The target was an HxlR-family transcriptional regulator from Reinekea, or possibly one domain of it: MKKHKDYDCNLGCMVENTLEIIRGKWKGIVLTLLFDKCYRFNELQRQMPGVTQRILTKQLRELEQAGLVVREVLSLKPFAVCYSLTDLGRTLKPVMHCLKQWSLDHGHEVYALETVQD

The starting design was a 77-residue minibinder: SAFEYMMESLEEAMKRGDKGEAYNNVKNVLKDPAMRKQLGISESEYERLSAVLREYEPLVKKWWEEEEAEAEEEQNQ

Folding the sequences together gives this model.
Amino acid sequence: MKKHKDYDCNLGCMVENTLEIIRGKWKGIVLTLLFDKCYRFNELQRQMPGVTQRILTKQLRELEQAGLVVREVLSLKPFAVCYSLTDLGRTLKPVMHCLKQWSLDHGHEVYALETVQD
Amino acid sequence: SAFEYMMESLEEAMKRGDKGEAYNNVKNVLKDPAMRKQLGISESEYERLSAVLREYEPLVKKWWEEEEAEAEEEQNQ
């Protein structure tokens, strides 16, 4: 049994620690969008077909709790809030790029195996 | 003031519908003591905004529930 919160992460669980922070269908998409600019909530939602307000709220809260995303007041008149990456969140750019590139290069090979299964 | 603009955003959202964006924006500011201090939200203003959020909440939840149902239908097709 592994205990990541209270134990020395040098025990070889560093990849799992990273995956735990960013895993799920939606967090990678959010991070990728935020590399380009800050987004208001509804702007993010429009870029993410199929995501509901409840799901996106949960993803953003978890990314905020991990210290990767922050809310900013965009303007007072009209009052608007946007989401942006923290300095820590921006350090994930090369990691997300590598994941994306692997999927572009090899992702169809995985999907092809699933589509031939009866 | 920040209070007045936040109140205006809630009132506009209640009239035009914004899928709960103003509700979330204001709620999240009120939950963050640093943002409350930055924006100069007094304790009485906090209480007034909280009361408006409570009034608005049933409408927002209804919108989100309808969105969930539509998303499930699309995913099942």
């Amino acid at each position: 049994m592994k205990k990541h919160k209270d134990y020395d992460c040098n025990l070889g669980c560093m990849v799992e620690n990273t995956l735990e922070i960013i895993r799920g269908k939606w967090k990678g998409i959010v991070l990728t969008l935020l590399f380009d600019k800050c987004y208001r909530f509804n702007e993010l939602q429009r870029q993410m077909p199929g995501v509901t307000q409840r799901i996106l709220t949960k993803q953003l809260r978890e990314l905020e709790q991990a210290g990767l995303v922050v809310r900013e007041v965009l303007s007072l008149k009209p009052f608007a809030v946007c989401y942006s990456l923290t300095d820590l969140g921006r350090t994930l750019k090369p990691v997300m790029h590598c994941l994306k590139q692997w999927s572009l290069d090899h992702g169809h090979e995985v999907y092809a195996l699933e589509t031939v299964q009866d | 003031s920040a209070f007045e603009y936040m109140m205006e955003s809630l009132e506009e959202a209640m009239k035009r519908g914004d899928k709960g964006e103003a509700y979330n924006n204001v709620k999240n500011v009120l939950k963050d003591p640093a943002m409350r201090k930055q924006l100069g939200i007094s304790e009485s203003e906090y209480e007034r905004l909280s009361a408006v959020l409570r009034e608005y909440e049933p409408l927002v939840k209804k919108w989100w529930e309808e969105e969930e149902a539509e998303a499930e239908e699309e995913q099942n097709q």

The site on the target had a polar side and a more hydrophobic side. On the polar side, binder helix 4 met target Q45, T52, Q53 and R54, while binder helix 2 met target R40, F41 and N42. On the other side, binder helices 2 and 3 lay against the target's strand residues R71, V73 and V81, and binder helix 1 covered a target loop bearing L76, K77 and F79.

All structures and outcomes described here were computed, not measured. Every mutation was in the binder, and each mutant was built on and compared with the reference, meaning the best design so far. The starting design was the first reference, and mutations were carried forward only when a mutant ranked better.

## Mutant 1: E67N

Binder E67, in helix 4, hydrogen-bonded to target Q45 and to the backbone of target Q53, and rested against target T52 and Q53. E67N was predicted to be strongly deleterious, and the binder could not be placed reliably. Asparagine is uncharged and one carbon shorter than glutamate, so it may have failed to reach the same partners.

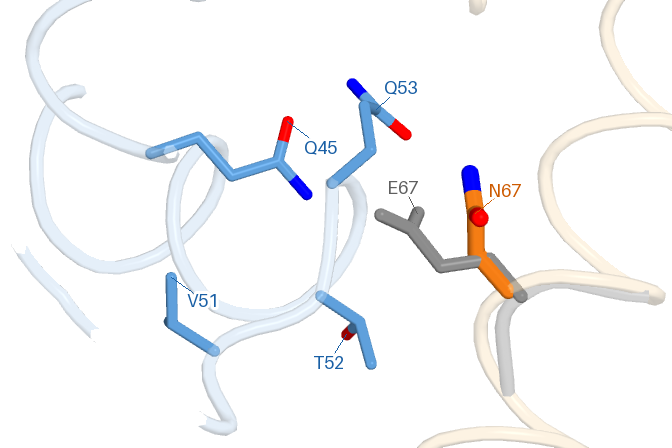
E67N laid onto the reference pose near target Q45, T52 and Q53, with the old side chain gray, the new one orange and target residues blue. Only one of the repeated predictions is pictured each time, with dashes for its possible hydrogen bonds; the text follows the consensus of the predictions, so the two can differ.

## Mutant 2: E21W/W64N

Binder E21 formed a salt bridge with target R40, lay against target F41 and N42, and hydrogen-bonded to the latter; binder W64 leaned on target Q53. E21W/W64N came out far behind in the prediction, with no dependable pose. The loss of a charge pair or of a broad aromatic surface could each have been responsible.

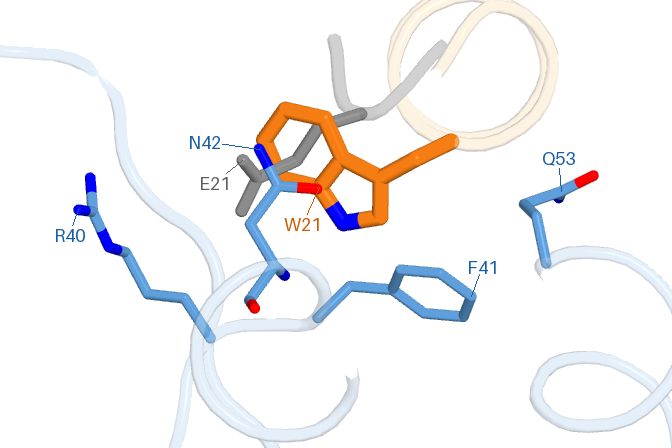
E21W with target R40, F41, N42 and Q53.

## Mutant 3: N25Y/N28E

In binder helix 2, N25 touched target V81, and N28 lay against target R71 and hydrogen-bonded to it. N25Y/N28E ranked far worse, and its binding mode was uncertain. A glutamate near an arginine might look attractive, but the tyrosine may have been too bulky for any such pairing to form. The two effects could not be separated.

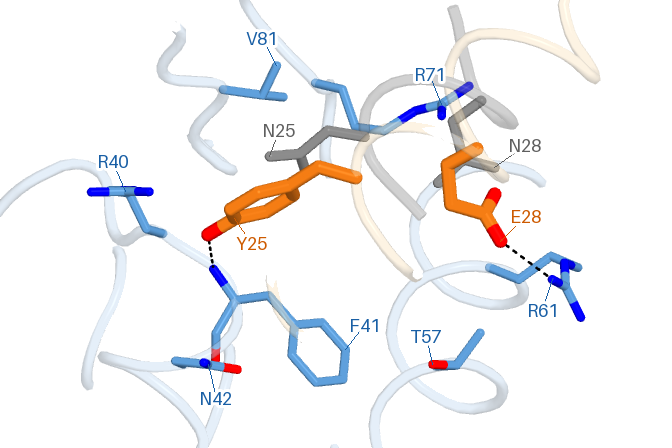
N25Y/N28E amid target residues including F41, R71 and V81.

## Mutant 4: E68Q

Binder E68, in helix 4, made a salt bridge with target R54 and a hydrogen bond with target T52, fitting closely against both. The prediction put E68Q far behind, without a trustworthy complex. Glutamine keeps nearly the same shape and can still form hydrogen bonds, so the missing negative charge was the likely cause.

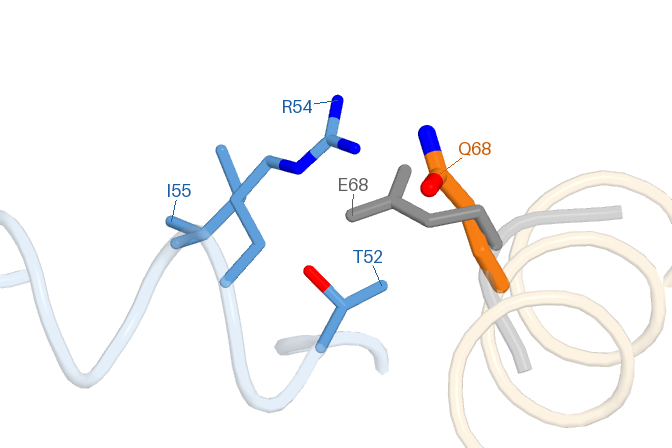
E68Q beside target T52, R54 and I55.

## Mutant 5: D18L

D18L replaced a binder loop residue that only grazed target N42. This mutant ranked worse. The leucine found no lasting partner, and elsewhere binder E68 lost its hydrogen bond to target T52. These small changes did not clearly explain the result.

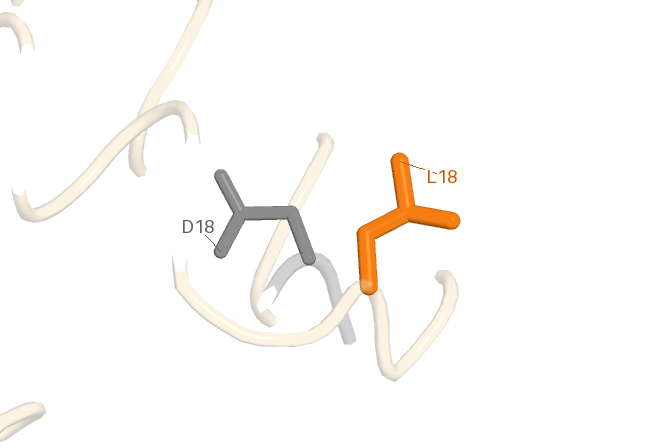
D18L, with no target residue near enough to be drawn.

## Mutant 6: D18E/E68K

D18E/E68K lengthened the loop residue at the edge of target N42 and reversed the charge that paired with target R54. The combination was predicted to be highly deleterious and gave no reliable pose. Repulsion between the new lysine and target R54 was a plausible cause, although D18E was not tested alone.

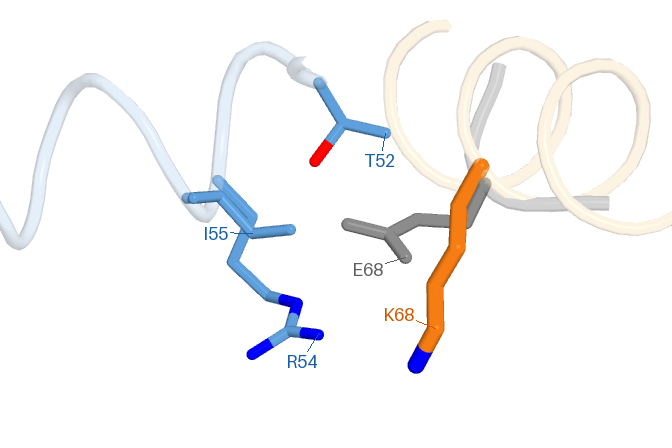
E68K laid onto the reference pose, with target T52, R54 and I55.

## Mutant 7: N25L

N25L put a hydrophobic side chain of similar size in place of the asparagine that touched target V81. It ranked far worse, and the binder's position became uncertain. Although leucine would seem a natural partner for valine, the polar amide or flatter shape of asparagine may have mattered here.

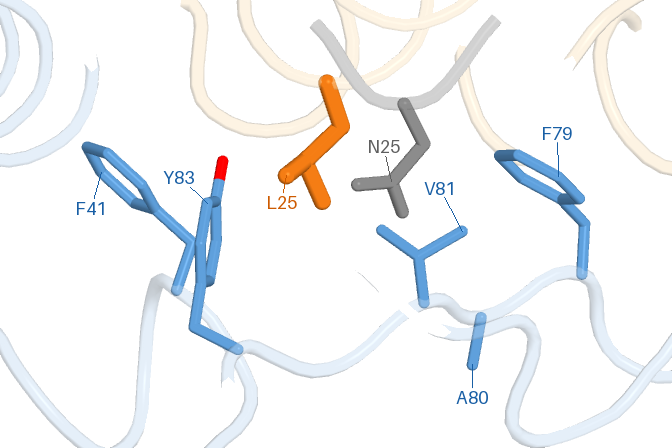
N25L among target F41, F79, A80, V81 and Y83.

## Mutant 8: M6V/S9I

Binder M6 and S9, about a turn apart in helix 1, both sat against target F79. M6V/S9I fell far behind in the prediction, leaving no credible interface to inspect. Both new side chains branch close to the backbone, which may have strained the helix or spoiled its fit around the ring.

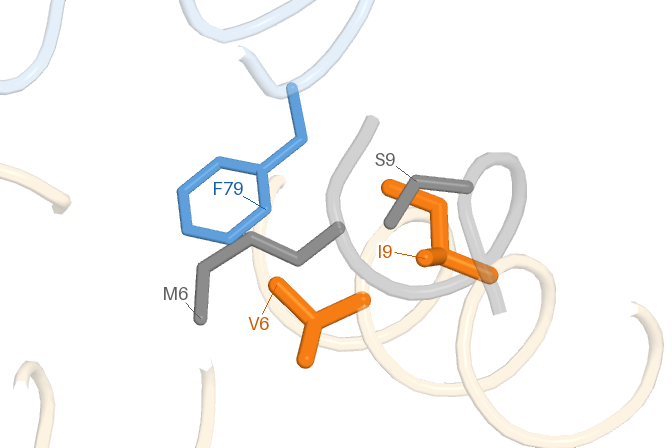
M6V/S9I with target F79.

## Mutant 9: Y5F/E68K

Binder Y5 lay along target L76 and K77, while binder E68 paired with target R54. Y5F/E68K ranked far worse and could not be placed with confidence. The charge reversal, shared with mutant 6, was the likelier culprit, so little could be concluded about the tyrosine hydroxyl.

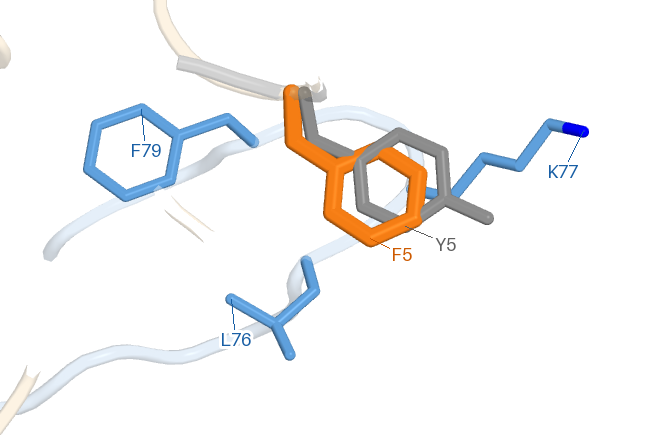
Y5F beside target L76, K77 and F79.

## Mutant 10: E68V

E68V exchanged the glutamate contacting target T52 and R54 for a short hydrophobic residue. Its predicted effect was strongly deleterious, and no dependable pose emerged. Valine cannot form a salt bridge, which again suggested a need for the acid.

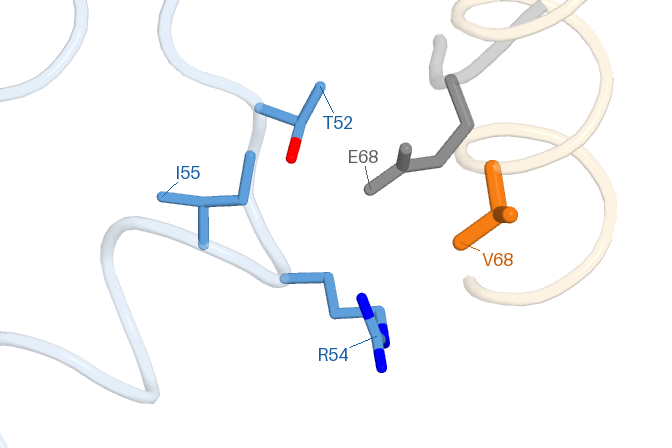
E68V near target T52, R54 and I55.

## Mutant 11: M6W/N25L

Binder M6 and N25 touched target F79 and V81, respectively. With M6W/N25L, the design ranked far worse and its placement was unresolved. N25L had already been very costly alone, so the result said little about tryptophan at binder position 6.

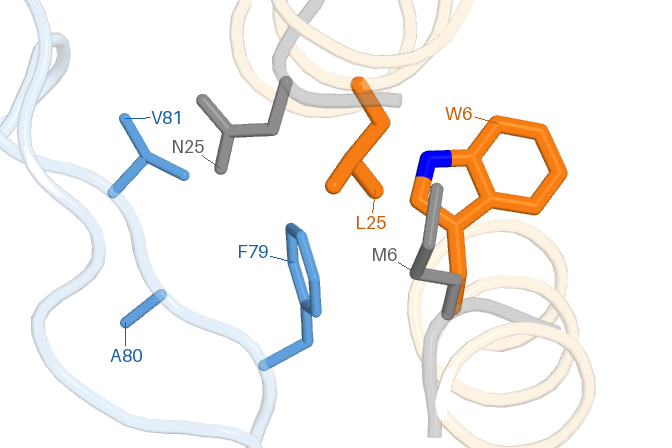
M6W/N25L with target F79, A80 and V81.

## Mutant 12: A2G/E67Y

Binder A2 only brushed target L76, whereas binder E67 hydrogen-bonded to target Q45 and the target Q53 backbone. A2G/E67Y came out far behind in the prediction, with no convincing pose. Tyrosine, like asparagine earlier, probably could not reproduce the carboxylate's bonds, though glycine may also have loosened helix 1.

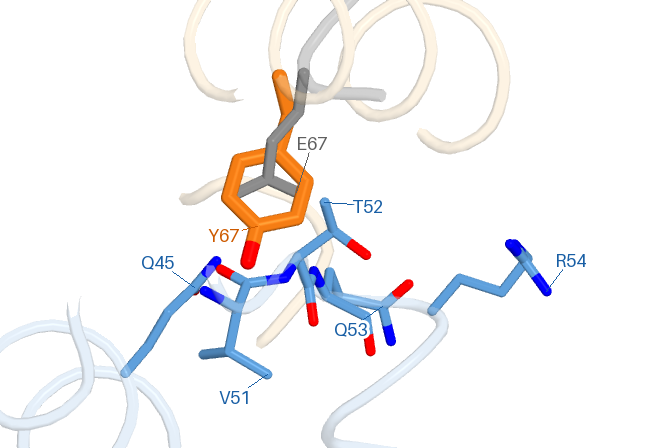
E67Y laid onto the reference pose, near target Q45, T52, Q53 and R54.

## Mutant 13: L39I/E68I

L39I/E68I altered both the helix 3 leucine resting on target V73 and the glutamate paired with target R54. The pair was predicted to be strongly deleterious, and the complex could not be modelled reliably. Loss of the salt bridge may have been enough, leaving the effect of L39I unknown.

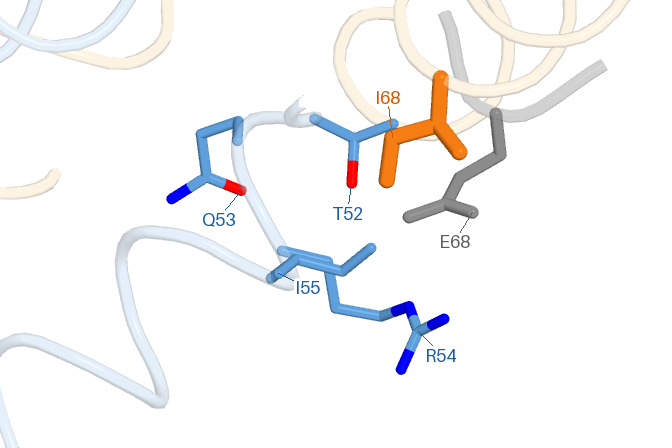
E68I with target T52, Q53, R54 and I55.

## Mutant 14: N28G/E47A

Binder N28 lay against target R71 and hydrogen-bonded to it, while binder E47, in helix 4, had no persistent target contact. N28G/E47A ranked better and became the reference.

Binder G28 only skimmed target R71, and A47 made no lasting contact. Elsewhere, binder N24 gained a hydrogen bond to target T57, and binder W64 settled against target R54. Less favorably, binder K31 approached the like-charged target R61, and binder E68 lost its hydrogen bond to target T52, though it kept its salt bridge. Removing the side chain at position 28 may have let the binder reseat itself, but neither mutation could be credited alone.

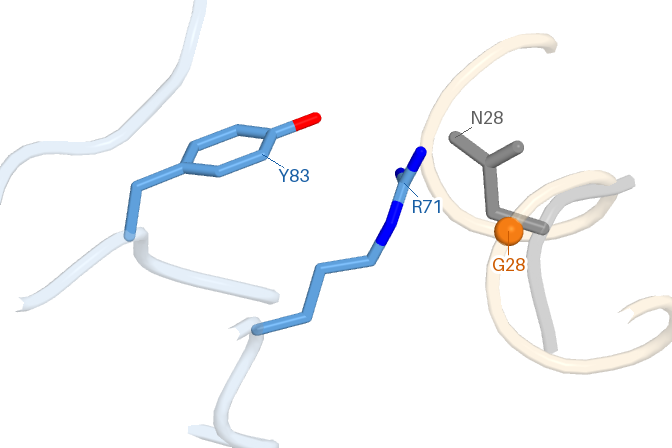
N28G beside target R71 and Y83.

## Mutant 15: E68I

In the new reference, binder E68 met the target through its salt bridge with R54. E68I, now made alone, came out behind in the prediction. The isoleucine held no stable contact with the target. Because the hydrogen bond to target T52 was already absent, this comparison pointed more directly to the value of the charge pair.

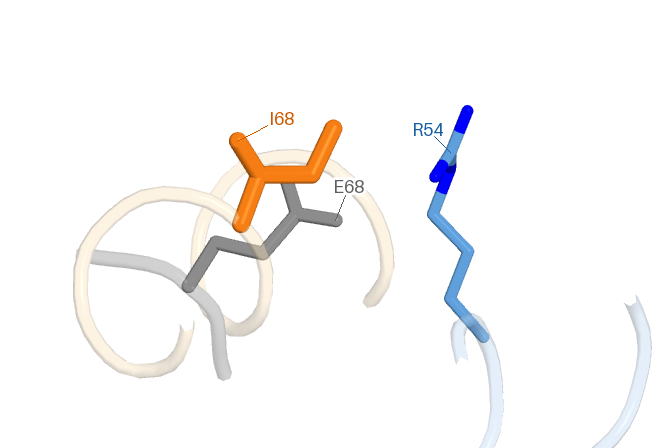
E68I near target R54, with the reference binder laid onto the new pose.

## Mutant 16: Y5G

Y5G removed the aromatic side chain that lay along target L76 and K77. The mutation was predicted to be deleterious. Glycine made only glancing contact with target L76 and F79, and binder S9 no longer rested on target F79. The tyrosine probably helped seat helix 1 against the whole loop.

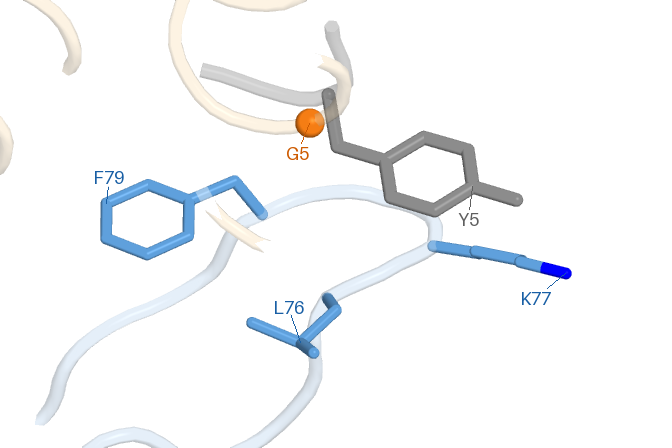
Y5G with target L76, K77 and F79.

## Mutant 17: G20V

Binder G20, in helix 2, hydrogen-bonded through its backbone to target Q53. G20V came out ahead in the prediction and was carried forward with N28G/E47A.

In place of that bond, the valine nestled against target F41 and Q53. Binder E21 gained a hydrogen bond to the target F41 backbone, binder E67 came to rest on target Q53, and binder K31 was no longer close to target R61. Valine probably filled a space beside the aromatic ring, burying nonpolar surface and steadying the polar contacts nearby.

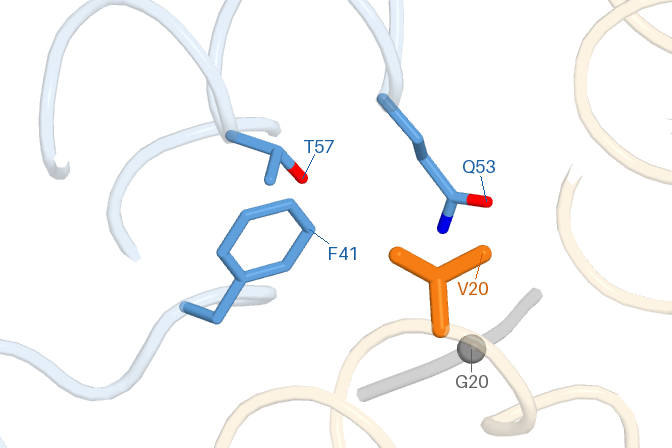
G20V among target F41, Q53 and T57.

## Mutant 18: S9A

S9A took the hydroxyl off the serine that sat against target F79. It ranked worse, so the reference kept its serine. Alanine still touched target F79, and binder E68 even gained packing against target R54, so the contacts did not account for the decline.

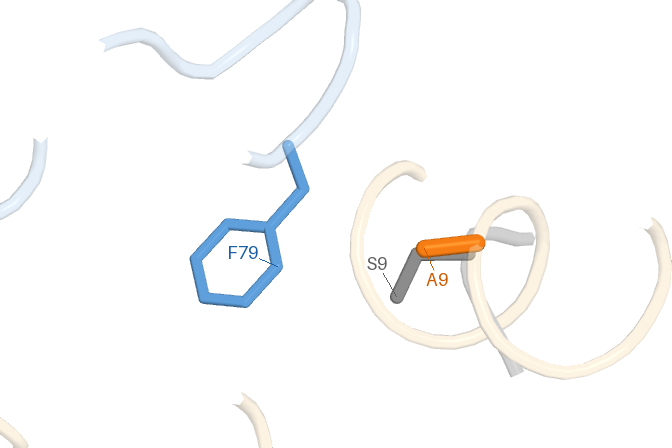
S9A beside target F79.

## Mutant 19: W63E

Binder W63, in helix 4, had no consistent contact with the target. W63E was predicted to be beneficial and joined the reference. The new glutamate hydrogen-bonded to target Q53, and binder E67 gained a hydrogen bond to the same residue. A carboxylate can accept hydrogen bonds from a glutamine amide, which probably suited this polar patch better than a bulky indole did.

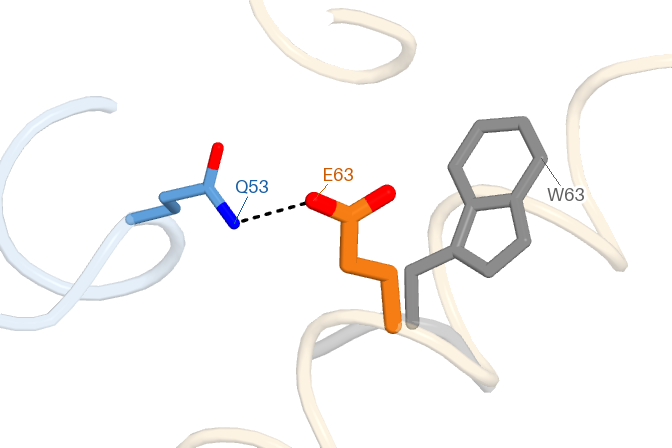
W63E beside target Q53.

## The final design

The best design overall was mutant 19, which carried G20V/N28G/E47A/W63E: SAFEYMMESLEEAMKRGDKVEAYNNVKGVLKDPAMRKQLGISESEYARLSAVLREYEPLVKKEWEEEEAEAEEEQNQ

It ranked far better than the starting design, and its interface was predicted with confidence. Several unmutated residues also had contacts beyond those they started with: binder D18 hydrogen-bonded to target N42, the backbone of binder N24 bonded to target R71, binder N25 and V29 touched target F79, and binder M35 lay against target R71.

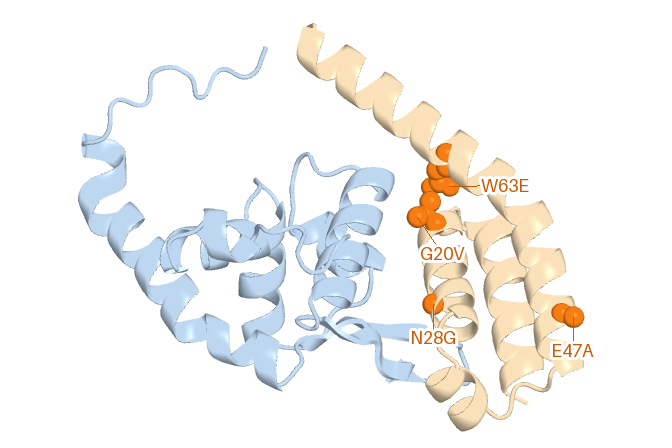
The whole final complex, with the target pale blue, the binder pale orange and the side chains that differ from the start as orange spheres.

## What this target wants from a binder

On the polar side, the predictions favored glutamates. The best-supported case was binder E68 opposite target R54, where every mutant with an uncharged or positive replacement ranked worse. Binder E67 reached target Q45 and Q53, and binder E63 also bonded to target Q53. Binder E21, paired with target R40, and binder W64, lying over target Q53 and R54, appeared worth keeping, although they were only changed together. In the binder loop, aspartate was preferred to leucine at position 18.

For packing, the predictions favored a compact hydrophobic residue, valine, at binder position 20 against target F41, and tyrosine at binder position 5 along target L76 and K77. Around target F79 and V81, they favored keeping binder M6 and the small polar S9 and N25. Glycine at binder position 28 was favored in combination with alanine at 47.

The changes to avoid, according to the predictions, were removing or reversing the charge at binder position 68, trading the glutamate at 67 for a shorter amide, stripping the side chain from 5, and making 9 or 25 more hydrophobic simply because the target surface opposite was nonpolar.